A tryptophan on a helix near the end of the target chain is the landmark of this site, lying among leucines and a tyrosine, with acidic residues nearby. It belongs to an AbiEi antitoxin C-terminal domain-containing protein from Mycobacteriaceae, paired here with a helical minibinder of 68 residues. All structures and binding effects described were computed, and would need confirming by experiment.

Target sequence: MPTRLRGTDLRYVVVDHVYRHGPQAIPEIIEELGHLGFTVSGDSSKTISDALRWEVRRGRLRRLRRGCYGPAEMPRTTAQRIYRRAMTLRAEADVAMGRTDERFWHTLGGYL

Starting binder: QNLSPKERVAAAEQLGALEFGYLVSKTMIRKGTGAQKKKAFAFLKELEEKAPQFSDLVKETKEFLAEQ

This is the structural model for those sequences.
């Protein structure tokens, strides 16, 4: 079952995504959120655009051109907070989507 | 103890994967089925034994859950 993102959780997942991939267009962000098992309320493009603009105002992202956003600069403590919350939400989404099968555990076991 | 660039990338990938496994395990213990909880506890046990950098985090999680 998909996990609905809103508010701060949506902004953090989106910021984390942009920092992982570099410059991103809004359609790429929408596609990746869906792949991760997330949904957003209302019109996805508008909702995600509003979140991106919010984070530009806070200096965490920069707008490269219309509909395209990239990393800016964040204090280390802010970046760590965003990363940890986004990772927690991604883990919760994987559990909710049933993506923690035997292949998942086998792959993790290879890192031990 | 200077790691090559390739070794540093591999170590970062390992730490990221294990951290994600820890978060999945924590989620399963809080909200999961009995079968999911058993898998999560088994992974946490291996993590504690084989990845000492996670030892304190796993111990803290076990203590929190034992108080439930």
């Amino acid at each position: 079952m998909p996990t609905r993102l809103r508010g701060t959780d949506l902004r953090y997942v989106v910021v984390d995504h942009v920092y992982r991939h570099g410059p991103q267009a809004i359609p790429e962000i929408i596609e990746e959120l869906g792949h991760l098992g997330f949904t957003v309320s209302g019109d996805s493009s508008k909702t995600i655009s509003d979140a991106l603009r919010w984070e530009v105002r806070r200096g965490r992202l920069r707008r490269l051109r219309r509909g395209c956003y990239g990393p800016a600069e964040m204090p280390r403590t802010t970046a760590q907070r965003i990363y940890r919350r986004a990772m927690t939400l991604r883990a919760e989404a994987d559990v909710a989507m049933g993506r923690t099968d035997e292949r998942f555990w086998h792959t993790l076991g290879g890192y031990l | 103890q200077n790691l090559s660039p390739k070794e540093r990338v591999a170590a970062a990938e390992q730490l990221g994967a294990l951290e994600f496994g820890y978060l999945v395990s924590k989620t399963m213990i809080r909200k999961g089925t009995g079968a999911q909880k058993k898998k999560a506890f088994a992974f946490l046990k291996e993590l504690e034994e084989k990845a000492p950098q996670f030892s304190d985090l796993v111990k803290e999680t076990k203590e929190f859950l034992a108080e439930q």

The binder's first helix ran along the site from target Y83 to L112, while its second covered target W105 and its neighbours. Every mutation was in the binder, and each design was built on the best design so far.

## Design 1: K31H and F43V

Binder K31, in a loop, grazed target E92, and F43, on helix 2, lay against target W105 and L108. The K31H/F43V variant's predicted affinity fell sharply. H31 made no lasting contact, and V43 reached only target W105. Valine was probably too short for this hydrophobic patch, though K31H may have shared the blame.

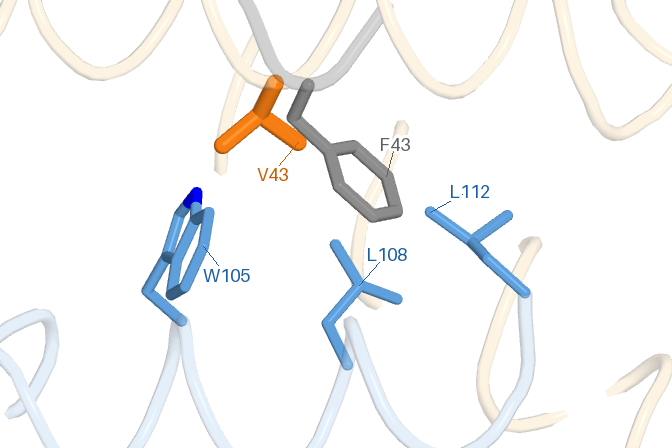
F43V beside target W105, L108 and L112, with the old side chain gray, the new one orange and target residues blue. Only one of the repeated predictions is pictured each time, with dashes for its possible hydrogen bonds; a bond that most other predictions lack is treated as absent in the text.

## Design 2: E13F and E46W

E13F and E46W put aromatics in place of glutamates that brushed target Y111 and rested on target L112, respectively. This binder was predicted to bind far more weakly than the start. It could not be placed reliably on the target, so no contacts explained the loss.

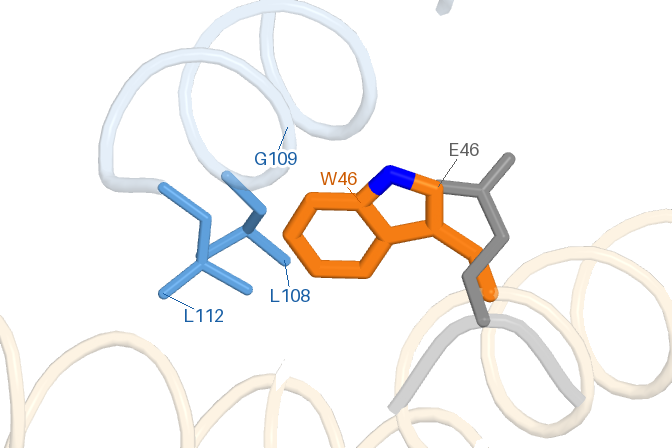
E46W with target L108, G109 and L112.

## Design 3: M28L

Binder M28, on helix 1, sat among target V95, T100 and W105. With M28L in place, the binder was predicted to outbind the start, and it became the best design so far. Leucine kept the same partners, although binder V24 lost touch with target W105. A less flexible side chain may have filled the space at a lower entropic cost.

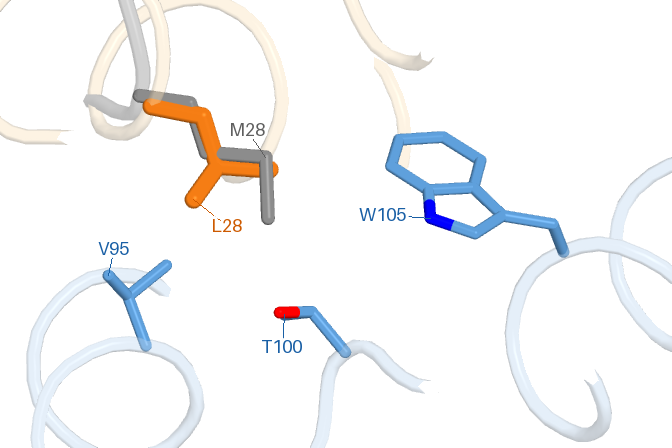
M28L among target V95, T100 and W105.

## Design 4: Q14K, A17M and F20Y

Binder Q14 and A17 lay against target Y111, with Q14 hydrogen-bonded to its backbone, while F20 nestled among target M87, R90, A91, D94 and F104. Making Q14K, A17M and F20Y left expected binding about unchanged, and they were not kept. K14 and M17 still met target Y111, without the hydrogen bond. Y20 lost target F104 but hydrogen-bonded to D94 and the backbone of R90 and A91. Gains and losses may have cancelled.

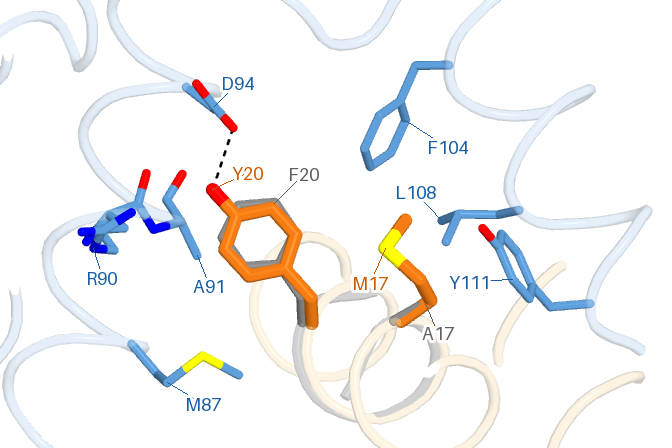
F20Y and A17M with target M87, R90, A91, D94, F104 and Y111.

## Design 5: G16M, L23H and K39R

Binder G16 skimmed target Y83 and M87, L23 leaned on target M87, and K39 paired with target E102 while lying across W105. The G16M/L23H/K39R variant's computed affinity held about level, so it was set aside. M16 met target Y83, H23 added a hydrogen bond to target T88, and R39 preserved the lysine's contacts. Elsewhere V24 regained target W105, but L28 lost target T100 and F43 lost target L112, which it had reached in design 3, perhaps offsetting the additions.

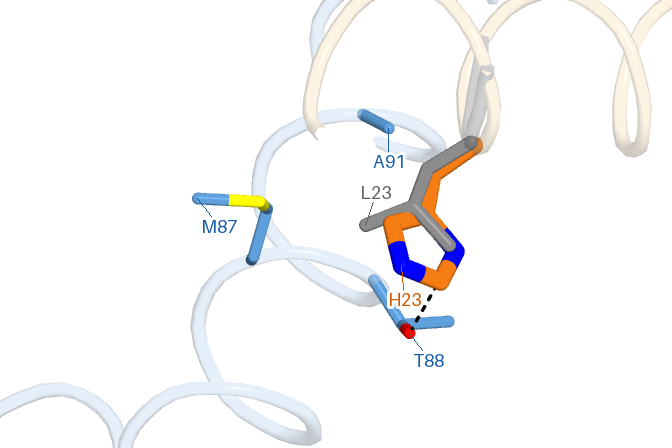
L23H with target M87, T88 and A91.

## Design 6: S25L, R30H and Q36N

S25L and Q36N altered residues in glancing contact with target W105 and T100, respectively, and R30H replaced an arginine salt-bridged to target E92. Modelled binding was much weaker than for the best design so far. No dependable bound structure emerged, leaving the cause open.

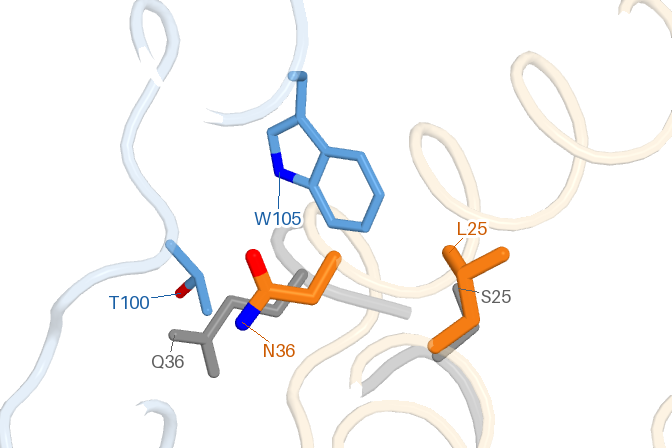
S25L and Q36N near target T100 and W105.

## Design 7: R30E

R30E alone reversed the charge facing target E92. With it, the binder appeared in the calculations to match the best design so far, which stayed in place. E30 had no stable partner, suggesting that the salt bridge was dispensable and that its loss alone would not explain design 6.

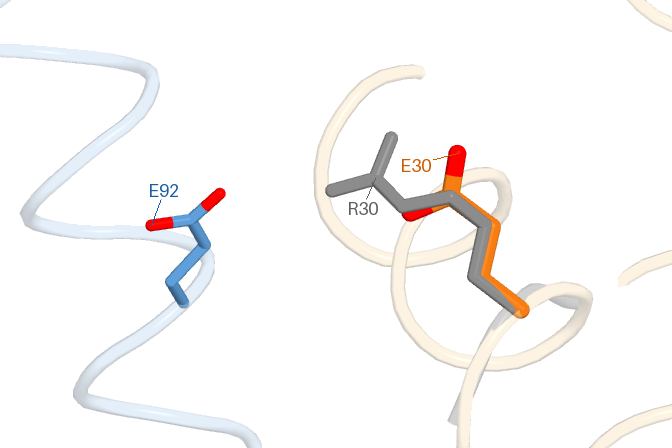
R30E with target E92.

## Design 8: G21M, F43L and K50E

Binder G21 lay just within reach of target L108, F43 covered target W105, L108 and L112, and K50 rested on target L112. Together, G21M, F43L and K50E were expected to compromise binding severely. M21 pressed against target L108 and L112, L43 and E50 both lost target L112, and F20 lost target F104, although binder E60 gained a salt bridge to target R84. Methionine may have crowded a close approach that glycine allowed, but it was not tested alone.

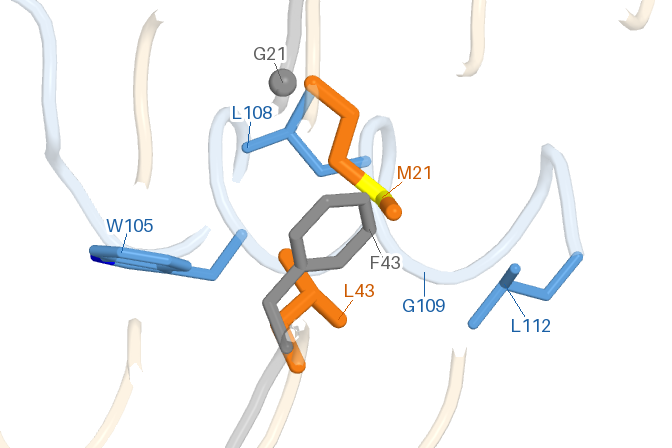
F43L and G21M with target W105, L108, G109 and L112.

## Design 9: G21A, T27K and F41K

Binder G21 bordered target L108, T27 sat against target E92 and V95, and F41 had no regular target partner. The G21A/T27K/F41K variant's predicted affinity dropped steeply, and its position on the target was uncertain. Either crowding at the interface or a disturbed binder fold could have been responsible.

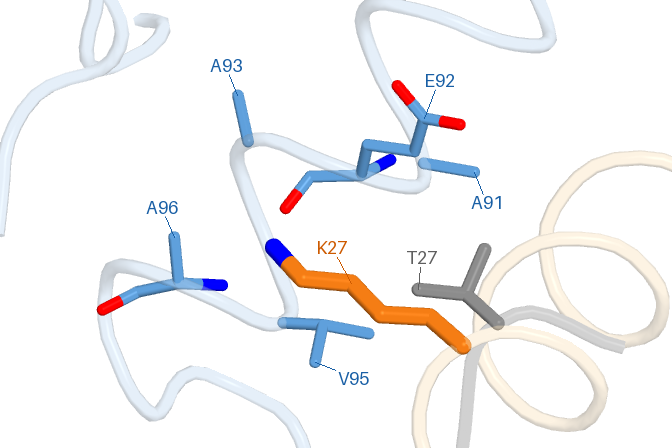
T27K, laid onto the earlier design's pose, with target A91, E92, V95 and A96.

## Design 10: L18S and K39A

L18S shortened a leucine lying on target Y111 and L112, and K39A removed the lysine spanning target E102 and W105. This binder was computed to bind more weakly than the best design so far. S18 only grazed target L112, and A39 kept target W105 without the salt bridge. F20 also lost target D94, while V24 regained target W105. Lost hydrophobic cover and lost charge pairing were both plausible causes.

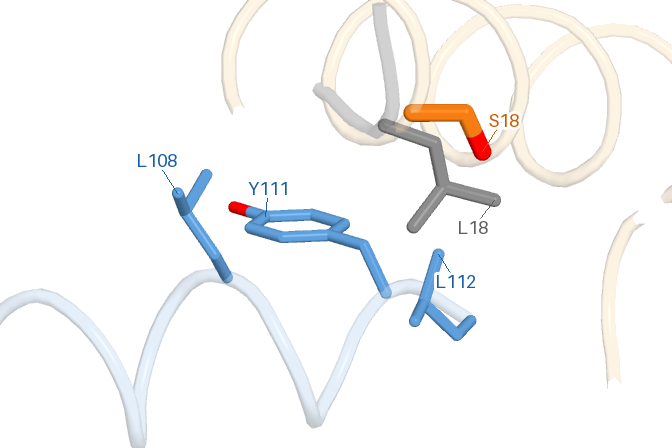
L18S with target L108, Y111 and L112.

## Design 11: T27N

Binder T27 touched target E92 and V95. With T27N, the binder was predicted to roughly equal the best design so far, and threonine stayed. Asparagine met the same residues, so this partly polar spot seemed to accept either small, neutral side chain.

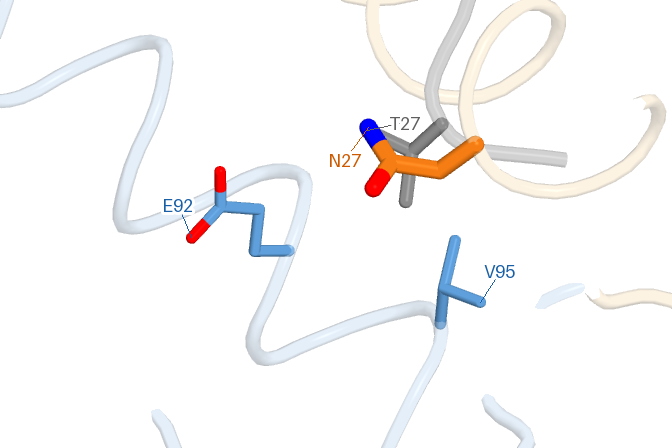
T27N with target E92 and V95.

## Design 12: E19S and F43L

Binder E19 hydrogen-bonded to target Y83, and F43 spanned target W105, L108 and L112. Making E19S and F43L improved expected binding, and both were carried forward. Yet S19 merely brushed target M87, L43 gave up target L112, and F20 lost target F104. The contacts did not explain the gain; possibly removing a charge beside target M87 eased its burial.

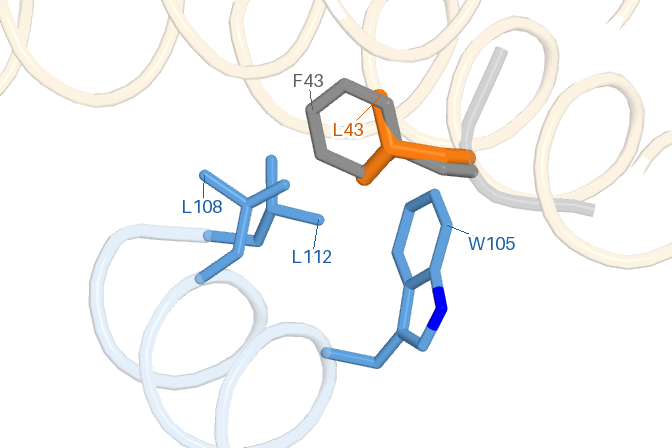
F43L with target W105, L108 and L112.

## Design 13: E13Y, L18I and K39I

Binder E13 skirted target Y111, L18 covered target Y111 and L112, and K39 engaged target E102 and W105. The E13Y/L18I/K39I variant's modelled affinity decreased greatly, with no trustworthy arrangement of the complex. Isoleucine cannot form a salt bridge, and its branching suits helices less well, but no single mutation could be blamed.

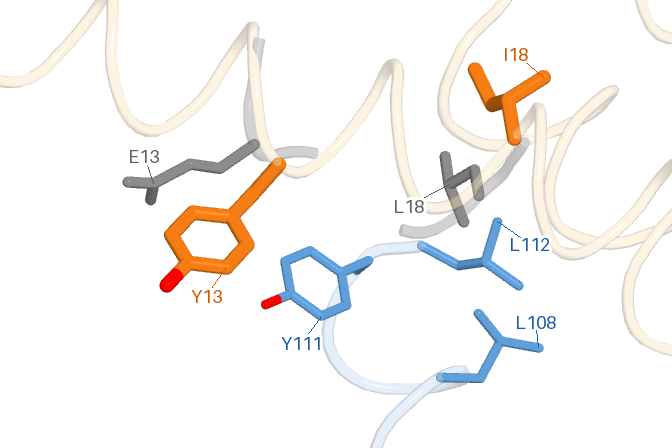
E13Y and L18I, laid onto the earlier design's pose, with target L108, Y111 and L112.

## Design 14: S19Y, L43F and S55P

S19Y enlarged the serine brushing target M87, L43F restored phenylalanine where leucine met target W105 and L108, and S55P changed a helix 3 residue with no settled target contact. This binder was predicted to bind more strongly than design 12, and replaced it. Y19 lay across target Y83, R84 and M87, F43 recovered target L112, and F20 recovered target F104. Broader aromatic packing probably helped, though P55, still without a partner, could have acted through the fold.

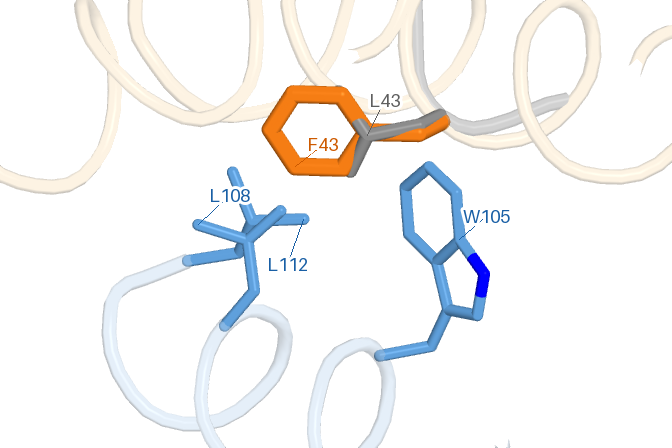
L43F with target W105, L108 and L112.

## Design 15: A17L

Binder A17 faced target Y111 from helix 1. A17L left expected binding essentially untouched and was not adopted. Leucine met only the same tyrosine, so its extra bulk apparently bought nothing.

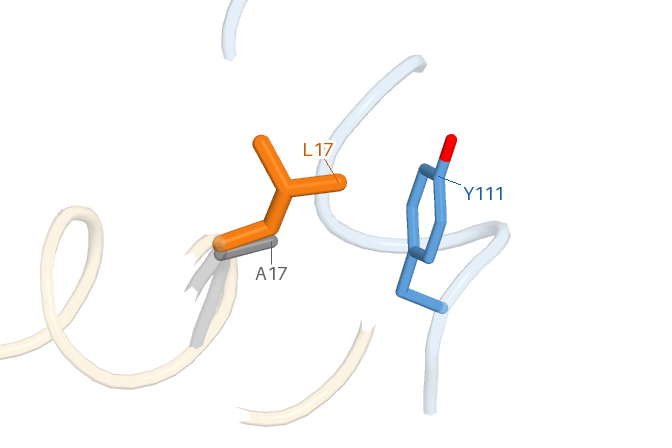
A17L beside target Y111.

## Design 16: A17I

A17I put a β-branched residue in place of the same alanine against target Y111. Predicted affinity was again maintained, and alanine stayed. I17 kept that contact, consistent with a roomy position at the edge of the site.

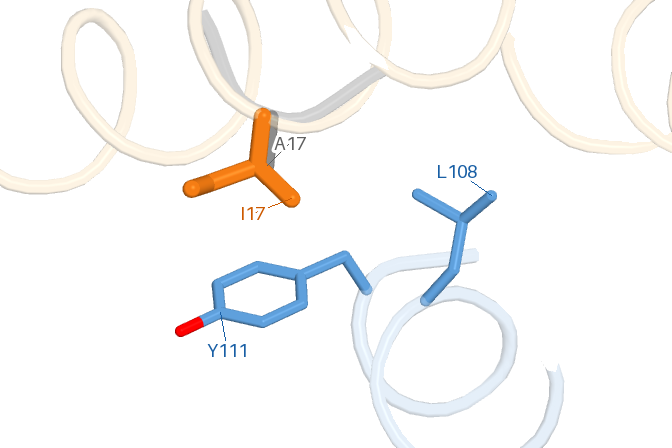
A17I with target L108 and Y111.

## Design 17: A17N, L23A and T27K

A17N, L23A and T27K changed helix 1 residues that touched target Y111, target M87, and target E92 and V95, respectively. This binder was computed to bind far more weakly than the best design so far. N17 held target Y111, but A23 left target M87 and scarcely reached T88 and A91, and K27 retained only target V95. Y19 lost target Y83, while binder L47 picked up target L112. Thinner packing along helix 1 was a likely cause.

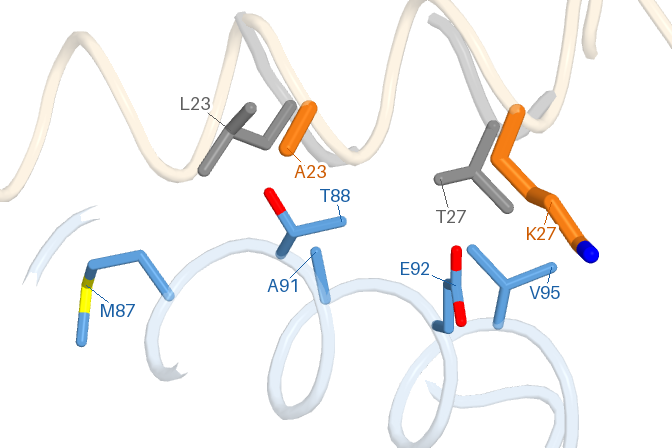
T27K and L23A with target M87, T88, A91, E92 and V95.

## The best design and what the target wants

Design 14 ranked best overall, with predicted binding far stronger than the start, from which it differed by E19Y, M28L and S55P. Its confidently modelled interface included a salt bridge from binder E60 to target R84, but no longer the one from R30 to target E92.

Final binder: QNLSPKERVAAAEQLGALYFGYLVSKTLIRKGTGAQKKKAFAFLKELEEKAPQFPDLVKETKEFLAEQ

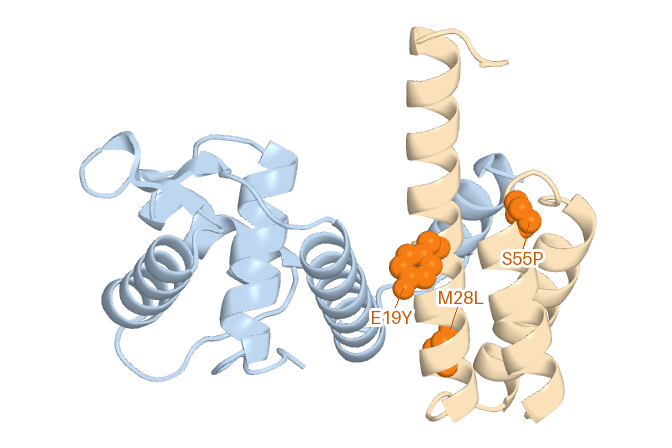
The whole final complex, target pale blue and binder pale orange, with side chains that differ from the start as orange spheres.

The predictions favored a broad hydrophobic face with aromatic anchors: binder Y19 over target Y83, R84 and M87, F20 between target M87 and F104, and F43 across target W105, L108 and L112, although leucine at 43 also featured in an improved design. Leucine at binder 28, against target V95 and W105, was the only gain traced to a single mutation. Binder L18 and L23 and a positive residue at 39 facing target E102 looked worth keeping, on the evidence of combined mutations. Binder position 17 accepted several hydrophobic side chains, 27 took threonine or asparagine, and 30 tolerated either charge.

The predictions disfavored designs that enlarged binder G21, put an aromatic at 13 or lysine at 27, removed the charge at 39, or cut 18, 23 or 43 down to a small side chain. Each of those changes came with others, so they remained suspects rather than proven causes.